The target is a TMhelix containing protein from unclassified Caudoviricetes.

Target sequence: MPNGINQQEKEYFFRVTVVVAKAYAGITSEYQHHYNGTYTHTSDGYFSGKTAYNGFIDWVTERYGQDGTMIVKTFNLI

Starting antibody Fv, with heavy (HC) and light (LC) chains each numbered sequentially: VH: EVQLLQSGAELVRPGALVKLSCKASGFTFTDLDIHWVKQRPEQGLEWFGWIDRKKRFTIYDPKFQGKASITADTSSNTAYLQLSSLTSEDTAVYYCAGRVIKKDYRFYWGQGTSVTVSS VL: DVLMTQTPLSLPVSLGDQASISCRSSQSALYSDGKTPFEWYLQKPGQSPKLLIYKVSNRDSGVPDRFSGSGSGTDFTLKISRVEAEDLGVYYCFQYIVLQLTFGGGTKLEIK

Structure prediction before any mutation:
Amino acid sequence: MPNGINQQEKEYFFRVTVVVAKAYAGITSEYQHHYNGTYTHTSDGYFSGKTAYNGFIDWVTERYGQDGTMIVKTFNLI
Amino acid sequence: EVQLLQSGAELVRPGALVKLSCKASGFTFTDLDIHWVKQRPEQGLEWFGWIDRKKRFTIYDPKFQGKASITADTSSNTAYLQLSSLTSEDTAVYYCAGRVIKKDYRFYWGQGTSVTVSS
Amino acid sequence: DVLMTQTPLSLPVSLGDQASISCRSSQSALYSDGKTPFEWYLQKPGQSPKLLIYKVSNRDSGVPDRFSGSGSGTDFTLKISRVEAEDLGVYYCFQYIVLQLTFGGGTKLEIK
Repeated sequence: MPNGINQQEKEYFFRVTVVVAKAYAGITSEYQHHYNGTYTHTSDGYFSGKTAYNGFIDWVTERYGQDGTMIVKTFNLI
Repeated sequence: EVQLLQSGAELVRPGALVKLSCKASGFTFTDLDIHWVKQRPEQGLEWFGWIDRKKRFTIYDPKFQGKASITADTSSNTAYLQLSSLTSEDTAVYYCAGRVIKKDYRFYWGQGTSVTVSS
Repeated sequence: DVLMTQTPLSLPVSLGDQASISCRSSQSALYSDGKTPFEWYLQKPGQSPKLLIYKVSNRDSGVPDRFSGSGSGTDFTLKISRVEAEDLGVYYCFQYIVLQLTFGGGTKLEIK
């Protein structure tokens, strides 16, 4: 048998709301944008929902945290 | 320079499944977020999803959730679009478009793949 | 979601005419940090879209100076001072909104 200790991928469905701030005519307004998607988490054996969620949050924040405020509505294992 | 090369035209039956490819060169796939855009005959451009440069995130327009599946293979610098349960409404040219994150304002466009769904 | 409405849908011209294309966004394109990720693209028959104007008014490299973009907030305009045959095609306004791309419906620039 091949070794049983490999990277494992788990896929999560998520829903997020992104709140962006926009300026017009001297007024700042906030707008909400709603997205669905999947997040693939890779682990080296032990899987934890908390670890997957933290990985998702870290990636999203690093990549998109300056574009708007992200509110996670749903994060479910598929 | 970044180039996106898409797979060839598809002629398929209703209800079928098709998988389109978009291969990047000039930059590695991990430098690009790949977006997919649909253009029906004589119609405008419609974005419907993307996959991030490390294939960890796939985002869909809710109207395309379940119709489209976006994946990638970073070892071959290739993104894939799978379309399922095809109908005549899926007849379109499908473009991939990539942006180098934090480096360039420009999107690099593939040449498009024509999908024709015909009885 | 952001809706972008272009007018006109079809713009017949003679070569040498001035052309003007409008795009209205349902939300301001101006972010509170000053960014305005609003662009214009041209798609010629049988080709993928090509960038013309980025950040409202900046021409991309190689774009002739007869193209100019202007506007702010929710209303944007692309002008072509002297239409040439190579300018014919469909023009799209475009915004990059955080996680998605949004296009206007397009304006076909064509010969009368």

Every structure and binding effect described here is a computer prediction, not a measurement.

## Design 1

Q: HC T58 forms a backbone-to-backbone hydrogen bond with target T38. What does HC T58→S do?

A: The mutation is predicted to be harmless but no improvement, so the starting design remains the parent, the best design so far. Serine keeps the bond, which probably has no need of threonine's methyl group.

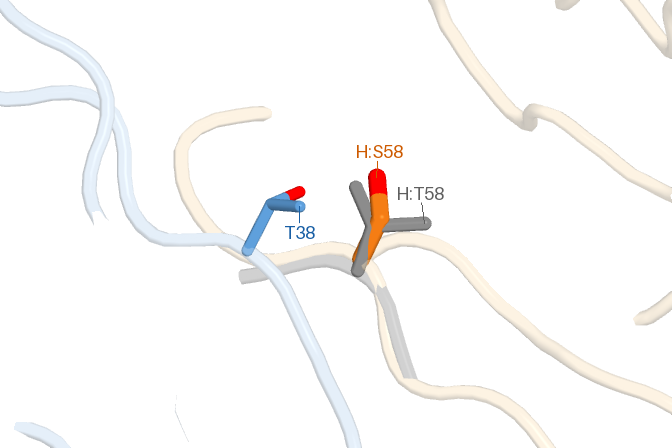
HC T58→S beside target T38, with the old side chain gray, the new one orange and the target blue. Only one of the repeated predictions is pictured each time, with dashes for its possible hydrogen bonds; the text follows the consensus of the predictions, so the two can differ.

## Design 2

Q: HC I101 rests against target R63. How does HC I101→V fare?

A: Predicted binding is about the same, and the parent stays. The shorter valine only grazes R63, suggesting that this contact contributes little.

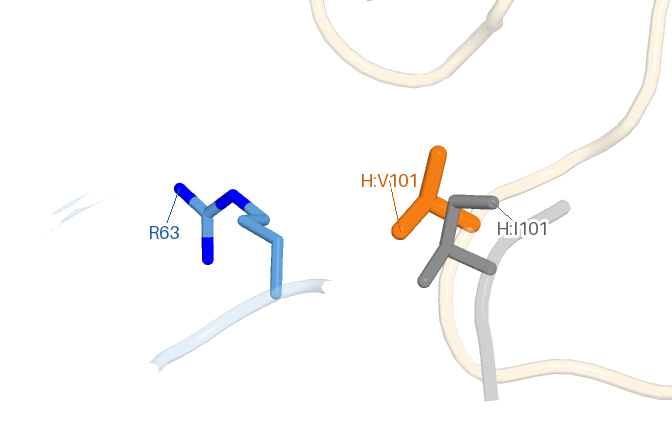
HC I101→V next to target R63.

## Design 3

Q: LC S32 lies against target A21 and pairs with its backbone, while LC Q95 just reaches target K22. What follows from LC S32→Q + LC Q95→D?

A: The calculation shows no real preference, so neither mutation is kept. Glutamine still touches A21 without the backbone bond, and aspartate finds no lasting partner. A new hydrogen bond from LC Q27 to target H33 may offset the losses.

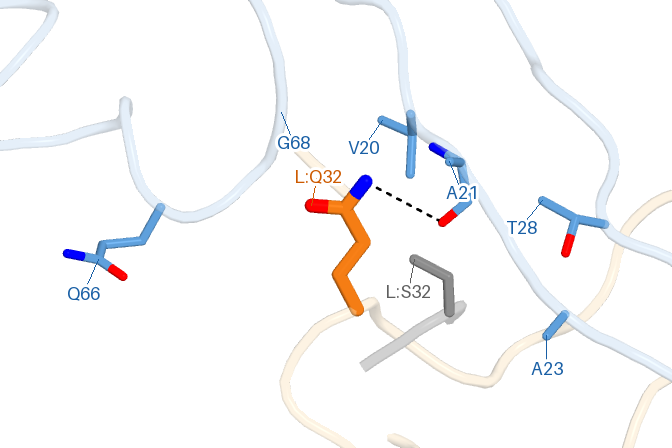
LC S32→Q among target V20, A21, A23 and Q66.

## Design 4

Q: HC I59 nestles against target F14 and Y35, and LC K35 brushes target D67. What is the effect of HC I59→Y + LC K35→N?

A: The pair is predicted to diminish binding sharply and is dropped. Tyrosine keeps Y35 but loses F14, asparagine makes no stable contact, and LC Q100 stops packing against Y35. A bulky ring may fit this aromatic patch poorly, though either mutation could be responsible.

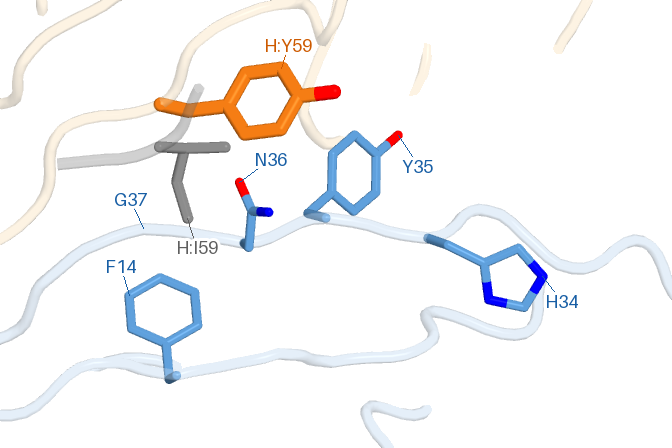
HC I59→Y with target F14, H34, Y35 and N36.

## Design 5

Q: LC S28 hydrogen-bonds to target K22 and A23 and leans on Y24, while LC K35 skims target D67. How does LC S28→D + LC K35→F compare with the parent?

A: It is a poorer predicted binder and is set aside. Aspartate only grazes target K22 and Y31, phenylalanine has no steady partner, and LC Q27 loses its bond to K22. Disturbing this loop's hydrogen bonds is a plausible cause, but the phenylalanine may share the blame.

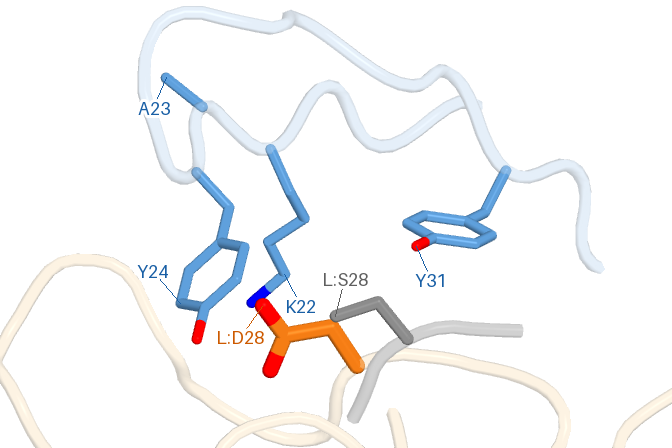
LC S28→D near target K22, A23, Y24 and Y31.

## Design 6

Q: HC R56 pairs backbones with target T40, and HC I59 contacts target F14 and Y35. What happens with HC R56→Y + HC I59→P?

A: The predicted effect is negative, and the parent stands. Tyrosine preserves the T40 bond, but proline loses Y35 and scarcely reaches F14, while HC F57 leaves target Y39. As in design 4, losing isoleucine's hydrophobic fit may be the cost, although neither design tests it alone.

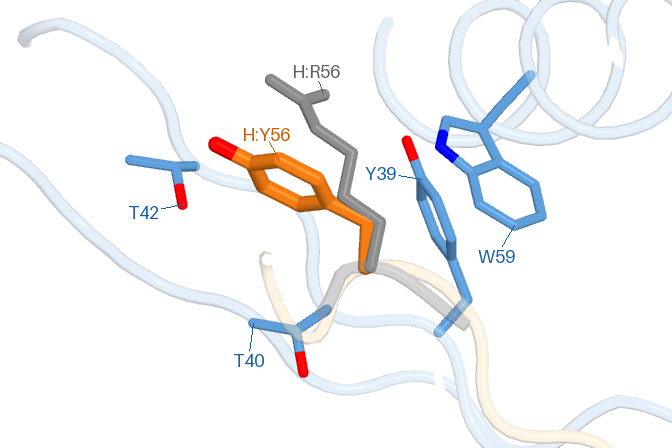
HC R56→Y with target Y39, T40, T42 and W59.

## Design 7

Q: HC R53, in CDR-H2, has no lasting contact with the target. Does HC R53→K matter?

A: It is predicted to be neutral and is not adopted. Lysine likewise stays unengaged, as might be expected of a like-charged swap. Contacts gained elsewhere with target R63 and Y35 bring no evident benefit.

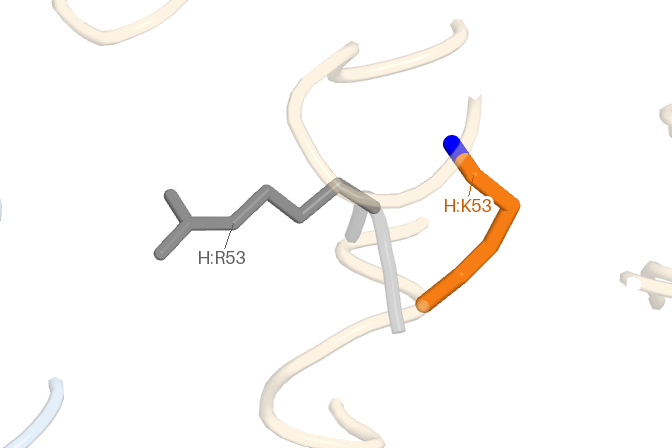
HC R53→K, with the old binder overlaid on the new pose and no target residue near enough to draw.

## Design 8

Q: LC S32 bonds to the backbone of target A21, and LC I97 sits against target H33. What comes of LC S32→W + LC I97→D?

A: Modelled binding hardly moves, leaving the parent in place. Tryptophan retains the A21 contacts, while aspartate gains a salt bridge to target K22 and a hydrogen bond to H33. The cost of stripping water from a carboxylate may cancel these gains.

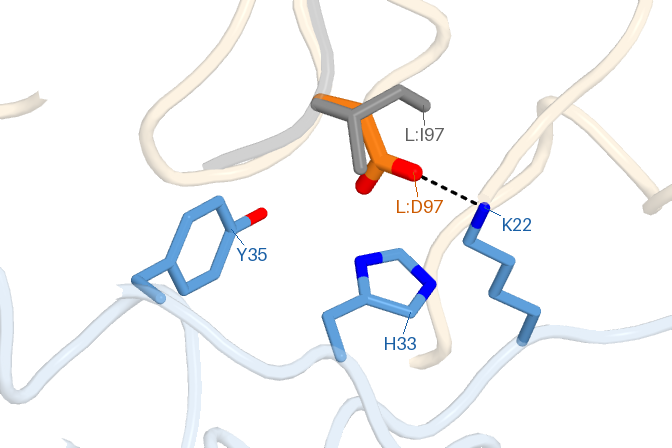
LC I97→D beside target K22, H33 and Y35.

## Design 9

Q: HC D33 makes a salt bridge with target R63 and a hydrogen bond to Y64, whereas HC K54 has no steady partner. What does HC D33→S + HC K54→L bring?

A: The pair is predicted to be harmless, though it is not carried forward. Neither new residue holds the target. HC K102 gains a salt bridge to target E62 and HC I101 meets Y64, which may compensate along the same helix.

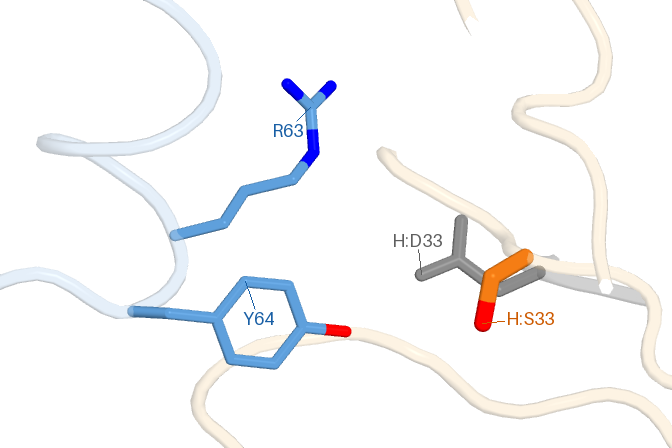
HC D33→S with target R63 and Y64.

## Design 10

Q: HC I101 touches target R63, and LC L30 lies against target A23, sharing a backbone bond. How does HC I101→T + LC L30→E turn out?

A: This design is favored by the calculation and becomes the parent. Threonine lets go of R63, which now meets HC W50, and the backbone of glutamate bonds to target K22 in place of A23. An acidic residue may suit the surroundings of that lysine, but no salt bridge appears, and neither mutation can be credited alone.

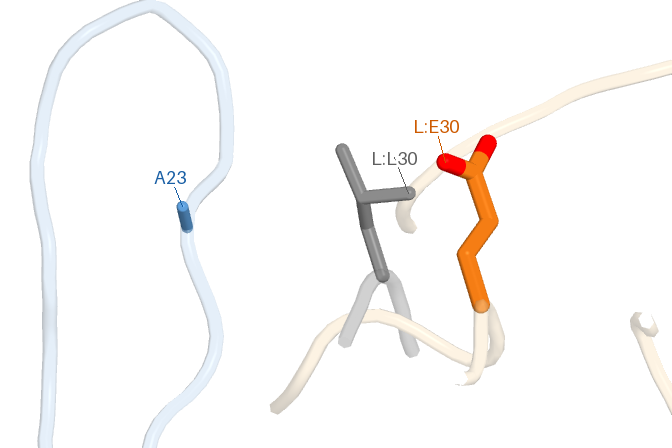
LC L30→E next to target A23.

## Design 11

Q: HC K102 now rests on target E62 and bonds to its backbone, while LC Q27 lies against target Y31. What is expected of HC K102→N + LC Q27→K?

A: The combination is predicted to be very harmful and is discarded. Asparagine loses E62, while the new lysine keeps target Y31. Likely causes are the shorter reach toward the helix, a new positive charge near target K22, or both.

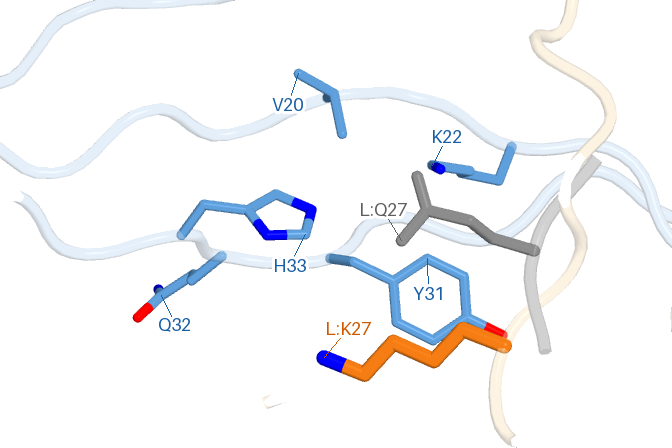
LC Q27→K among target K22, Y31, Q32 and H33.

## Design 12

Q: HC W50 presses on target W59 and R63, and LC I97 now only skims target H33 and Y35. What does HC W50→F + LC I97→L do?

A: Together they are predicted to boost binding, and both pass into the parent. Phenylalanine settles against target Y64, leucine against target V20 and H33, and HC D33 regains its bond to Y64. Better matching of hydrophobic shapes probably helps, at one site or both.

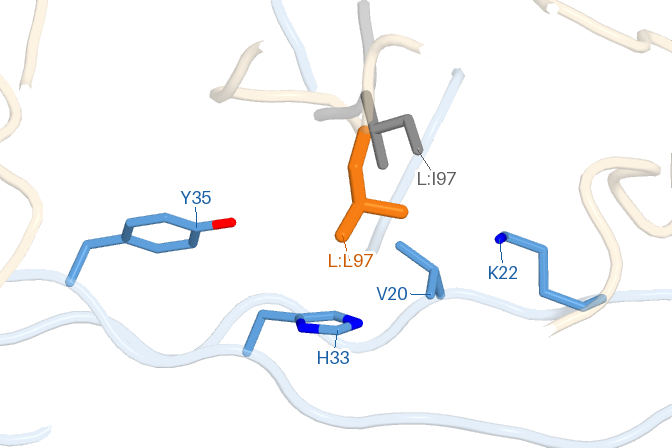
LC I97→L with target V20, K22, H33 and Y35.

## Design 13

Q: HC F57 contacts a hydrophobic cluster of target Y39, F56, W59, V60 and Y64. What results from HC F57→S?

A: The result is a better predicted binder and the new parent. Serine still touches Y39 and W59 and adds a hydrogen bond to the target T40 backbone. The pose shifts, bringing HC F50 and HC D52 against target R63 and HC K55 against Y39, at the expense of contacts with Y64. The small polar side chain seems to permit a better overall seating.

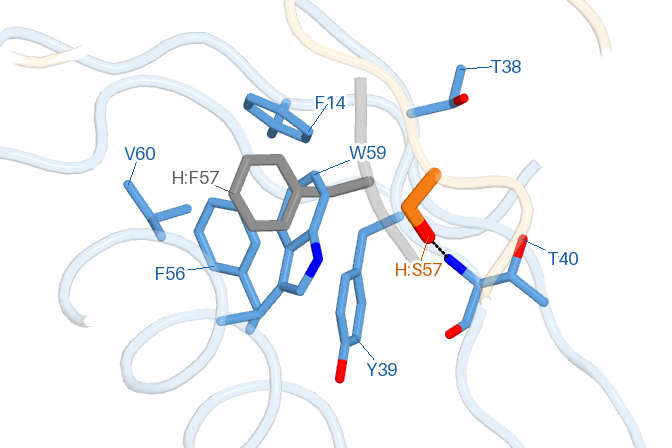
HC F57→S amid target Y39, T40, F56, W59 and V60.

## Design 14

Q: HC D33 is salt-bridged to target R63, and LC L99 fits against target Y35, R63 and Y64, its backbone bonding to Y35. How does HC D33→Q + LC L99→K fare?

A: It is strongly disfavored by the calculation, so the parent stays. Glutamine loses the bridge, lysine touches only target V60, and HC F50 and HC D52 no longer pack against R63. A positive charge in a largely hydrophobic site beside arginine is a likely culprit. Design 9 tolerates losing the bridge, but it may matter more in this pose.

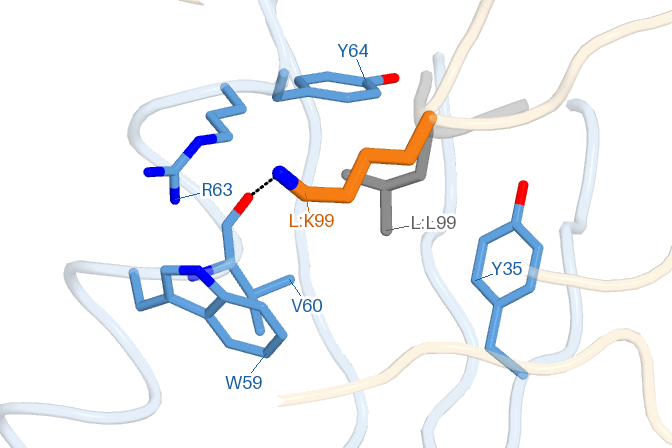
LC L99→K among target Y35, V60, R63 and Y64.

## Design 15

Q: HC R99 sits near the like charge of target R63, and LC L99 contacts target Y35, R63 and Y64. What about HC R99→D + LC L99→Y?

A: The predicted effect is neutral, and neither mutation is retained. Aspartate has no steady contact. Tyrosine keeps leucine's packing partners, adds target V60 and bonds to its backbone, but loses the bond to Y35. The site apparently accepts a larger uncharged residue.

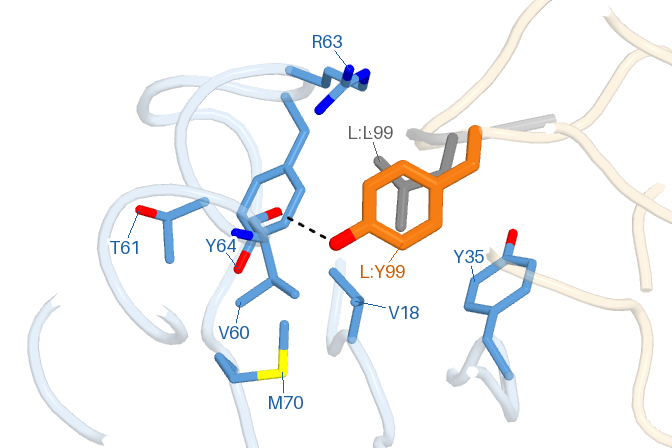
LC L99→Y with target Y35, V60, R63 and Y64.

## Design 16

Q: LC Y31 lies on the target loop at G65 and Q66. What does LC Y31→D change?

A: Computed binding stays about level, and the parent is unchanged. Aspartate gives up that packing and sits near the like charge of target D67. The contacts do not explain why this is tolerated.

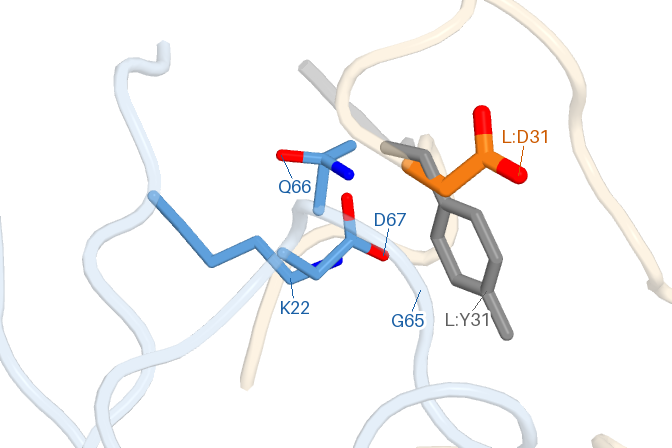
LC Y31→D near target K22, G65, Q66 and D67.

## Design 17

Q: HC D52 has a hydrogen bond to target W59 and a salt bridge to R63, while HC K55 leans on target Y39 and W59. How does HC D52→H + HC K55→R compare?

A: Predicted to be harmless but no better, the pair is left behind. Histidine touches W59 and R63 without those polar links. Arginine adds hydrogen bonds to Y39 and the target T40 backbone, perhaps balancing the loss.

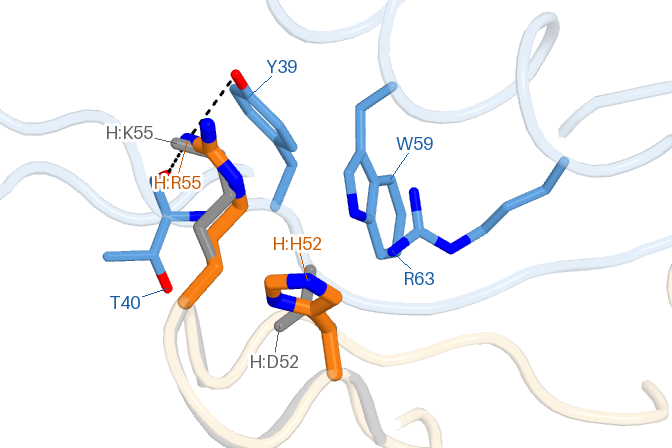
HC D52→H + HC K55→R with target Y39, T40, W59 and R63.

## Design 18

Q: HC R99 lies close to target R63, and LC Q100 both touches and hydrogen-bonds to target Y35. What follows from HC R99→Y + LC Q100→S?

A: The calculation finds little difference, so the parent remains. Tyrosine has no stable partner, and serine only brushes Y35. Relief of charge repulsion may offset the lost bond, or both may be minor.

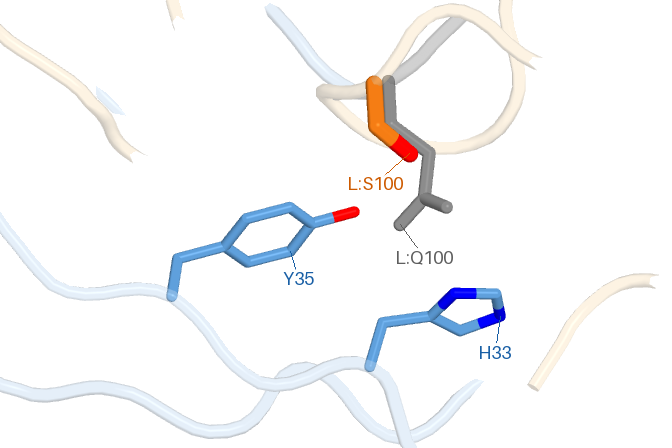
LC Q100→S beside target H33 and Y35.

## The resulting binder

Design 13 is the best overall and a far better predicted binder than the start, with a confidently modelled interface. It carries HC W50→F + HC F57→S + HC I101→T + LC L30→E + LC I97→L.

Final sequence: VH: EVQLLQSGAELVRPGALVKLSCKASGFTFTDLDIHWVKQRPEQGLEWFGFIDRKKRSTIYDPKFQGKASITADTSSNTAYLQLSSLTSEDTAVYYCAGRVTKKDYRFYWGQGTSVTVSS VL: DVLMTQTPLSLPVSLGDQASISCRSSQSAEYSDGKTPFEWYLQKPGQSPKLLIYKVSNRDSGVPDRFSGSGSGTDFTLKISRVEAEDLGVYYCFQYLVLQLTFGGGTKLEIK

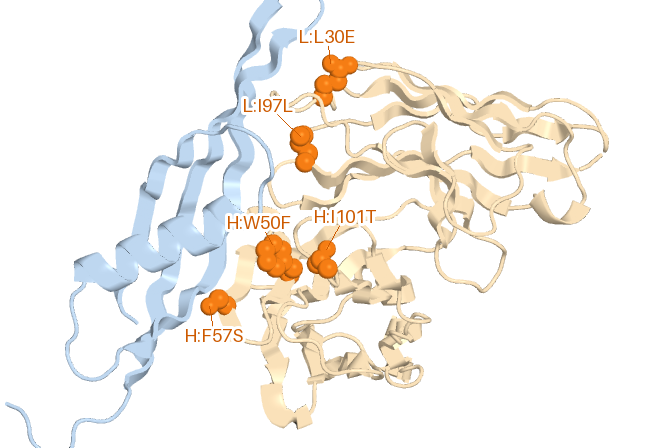
The final complex, with the target pale blue, the binder pale orange and side chains that differ from the start as orange spheres.

## What this target wants

The predictions favor hydrophobic side chains of suitable shape on the target's aromatic surfaces: isoleucine at HC 59 against F14 and Y35, leucine or tyrosine at LC 99 against Y35 and Y64, and leucine at LC 97 against H33, the last tested together with phenylalanine at HC 50. Bulk is not always preferred. Serine at HC 57, bonding to target T40, gives the only gain traced to a single mutation.

Backbone bonds from HC 56, 58 and 60 hold the target strand from N36 to T40, and those from LC S28 and LC E30 hold target K22. On the helix, acidic HC D33 and HC D52 pair with target R63, although each can be replaced in a design that gains other contacts, and the long HC K102 reaches target E62.

The calculations disfavor designs with tyrosine or proline at HC 59, lysine at LC 27 or LC 99, aspartate at LC 28, glutamine at HC 33, asparagine at HC 102, or a replacement for LC K35. Each warning comes from paired mutations, so individual blame remains an inference.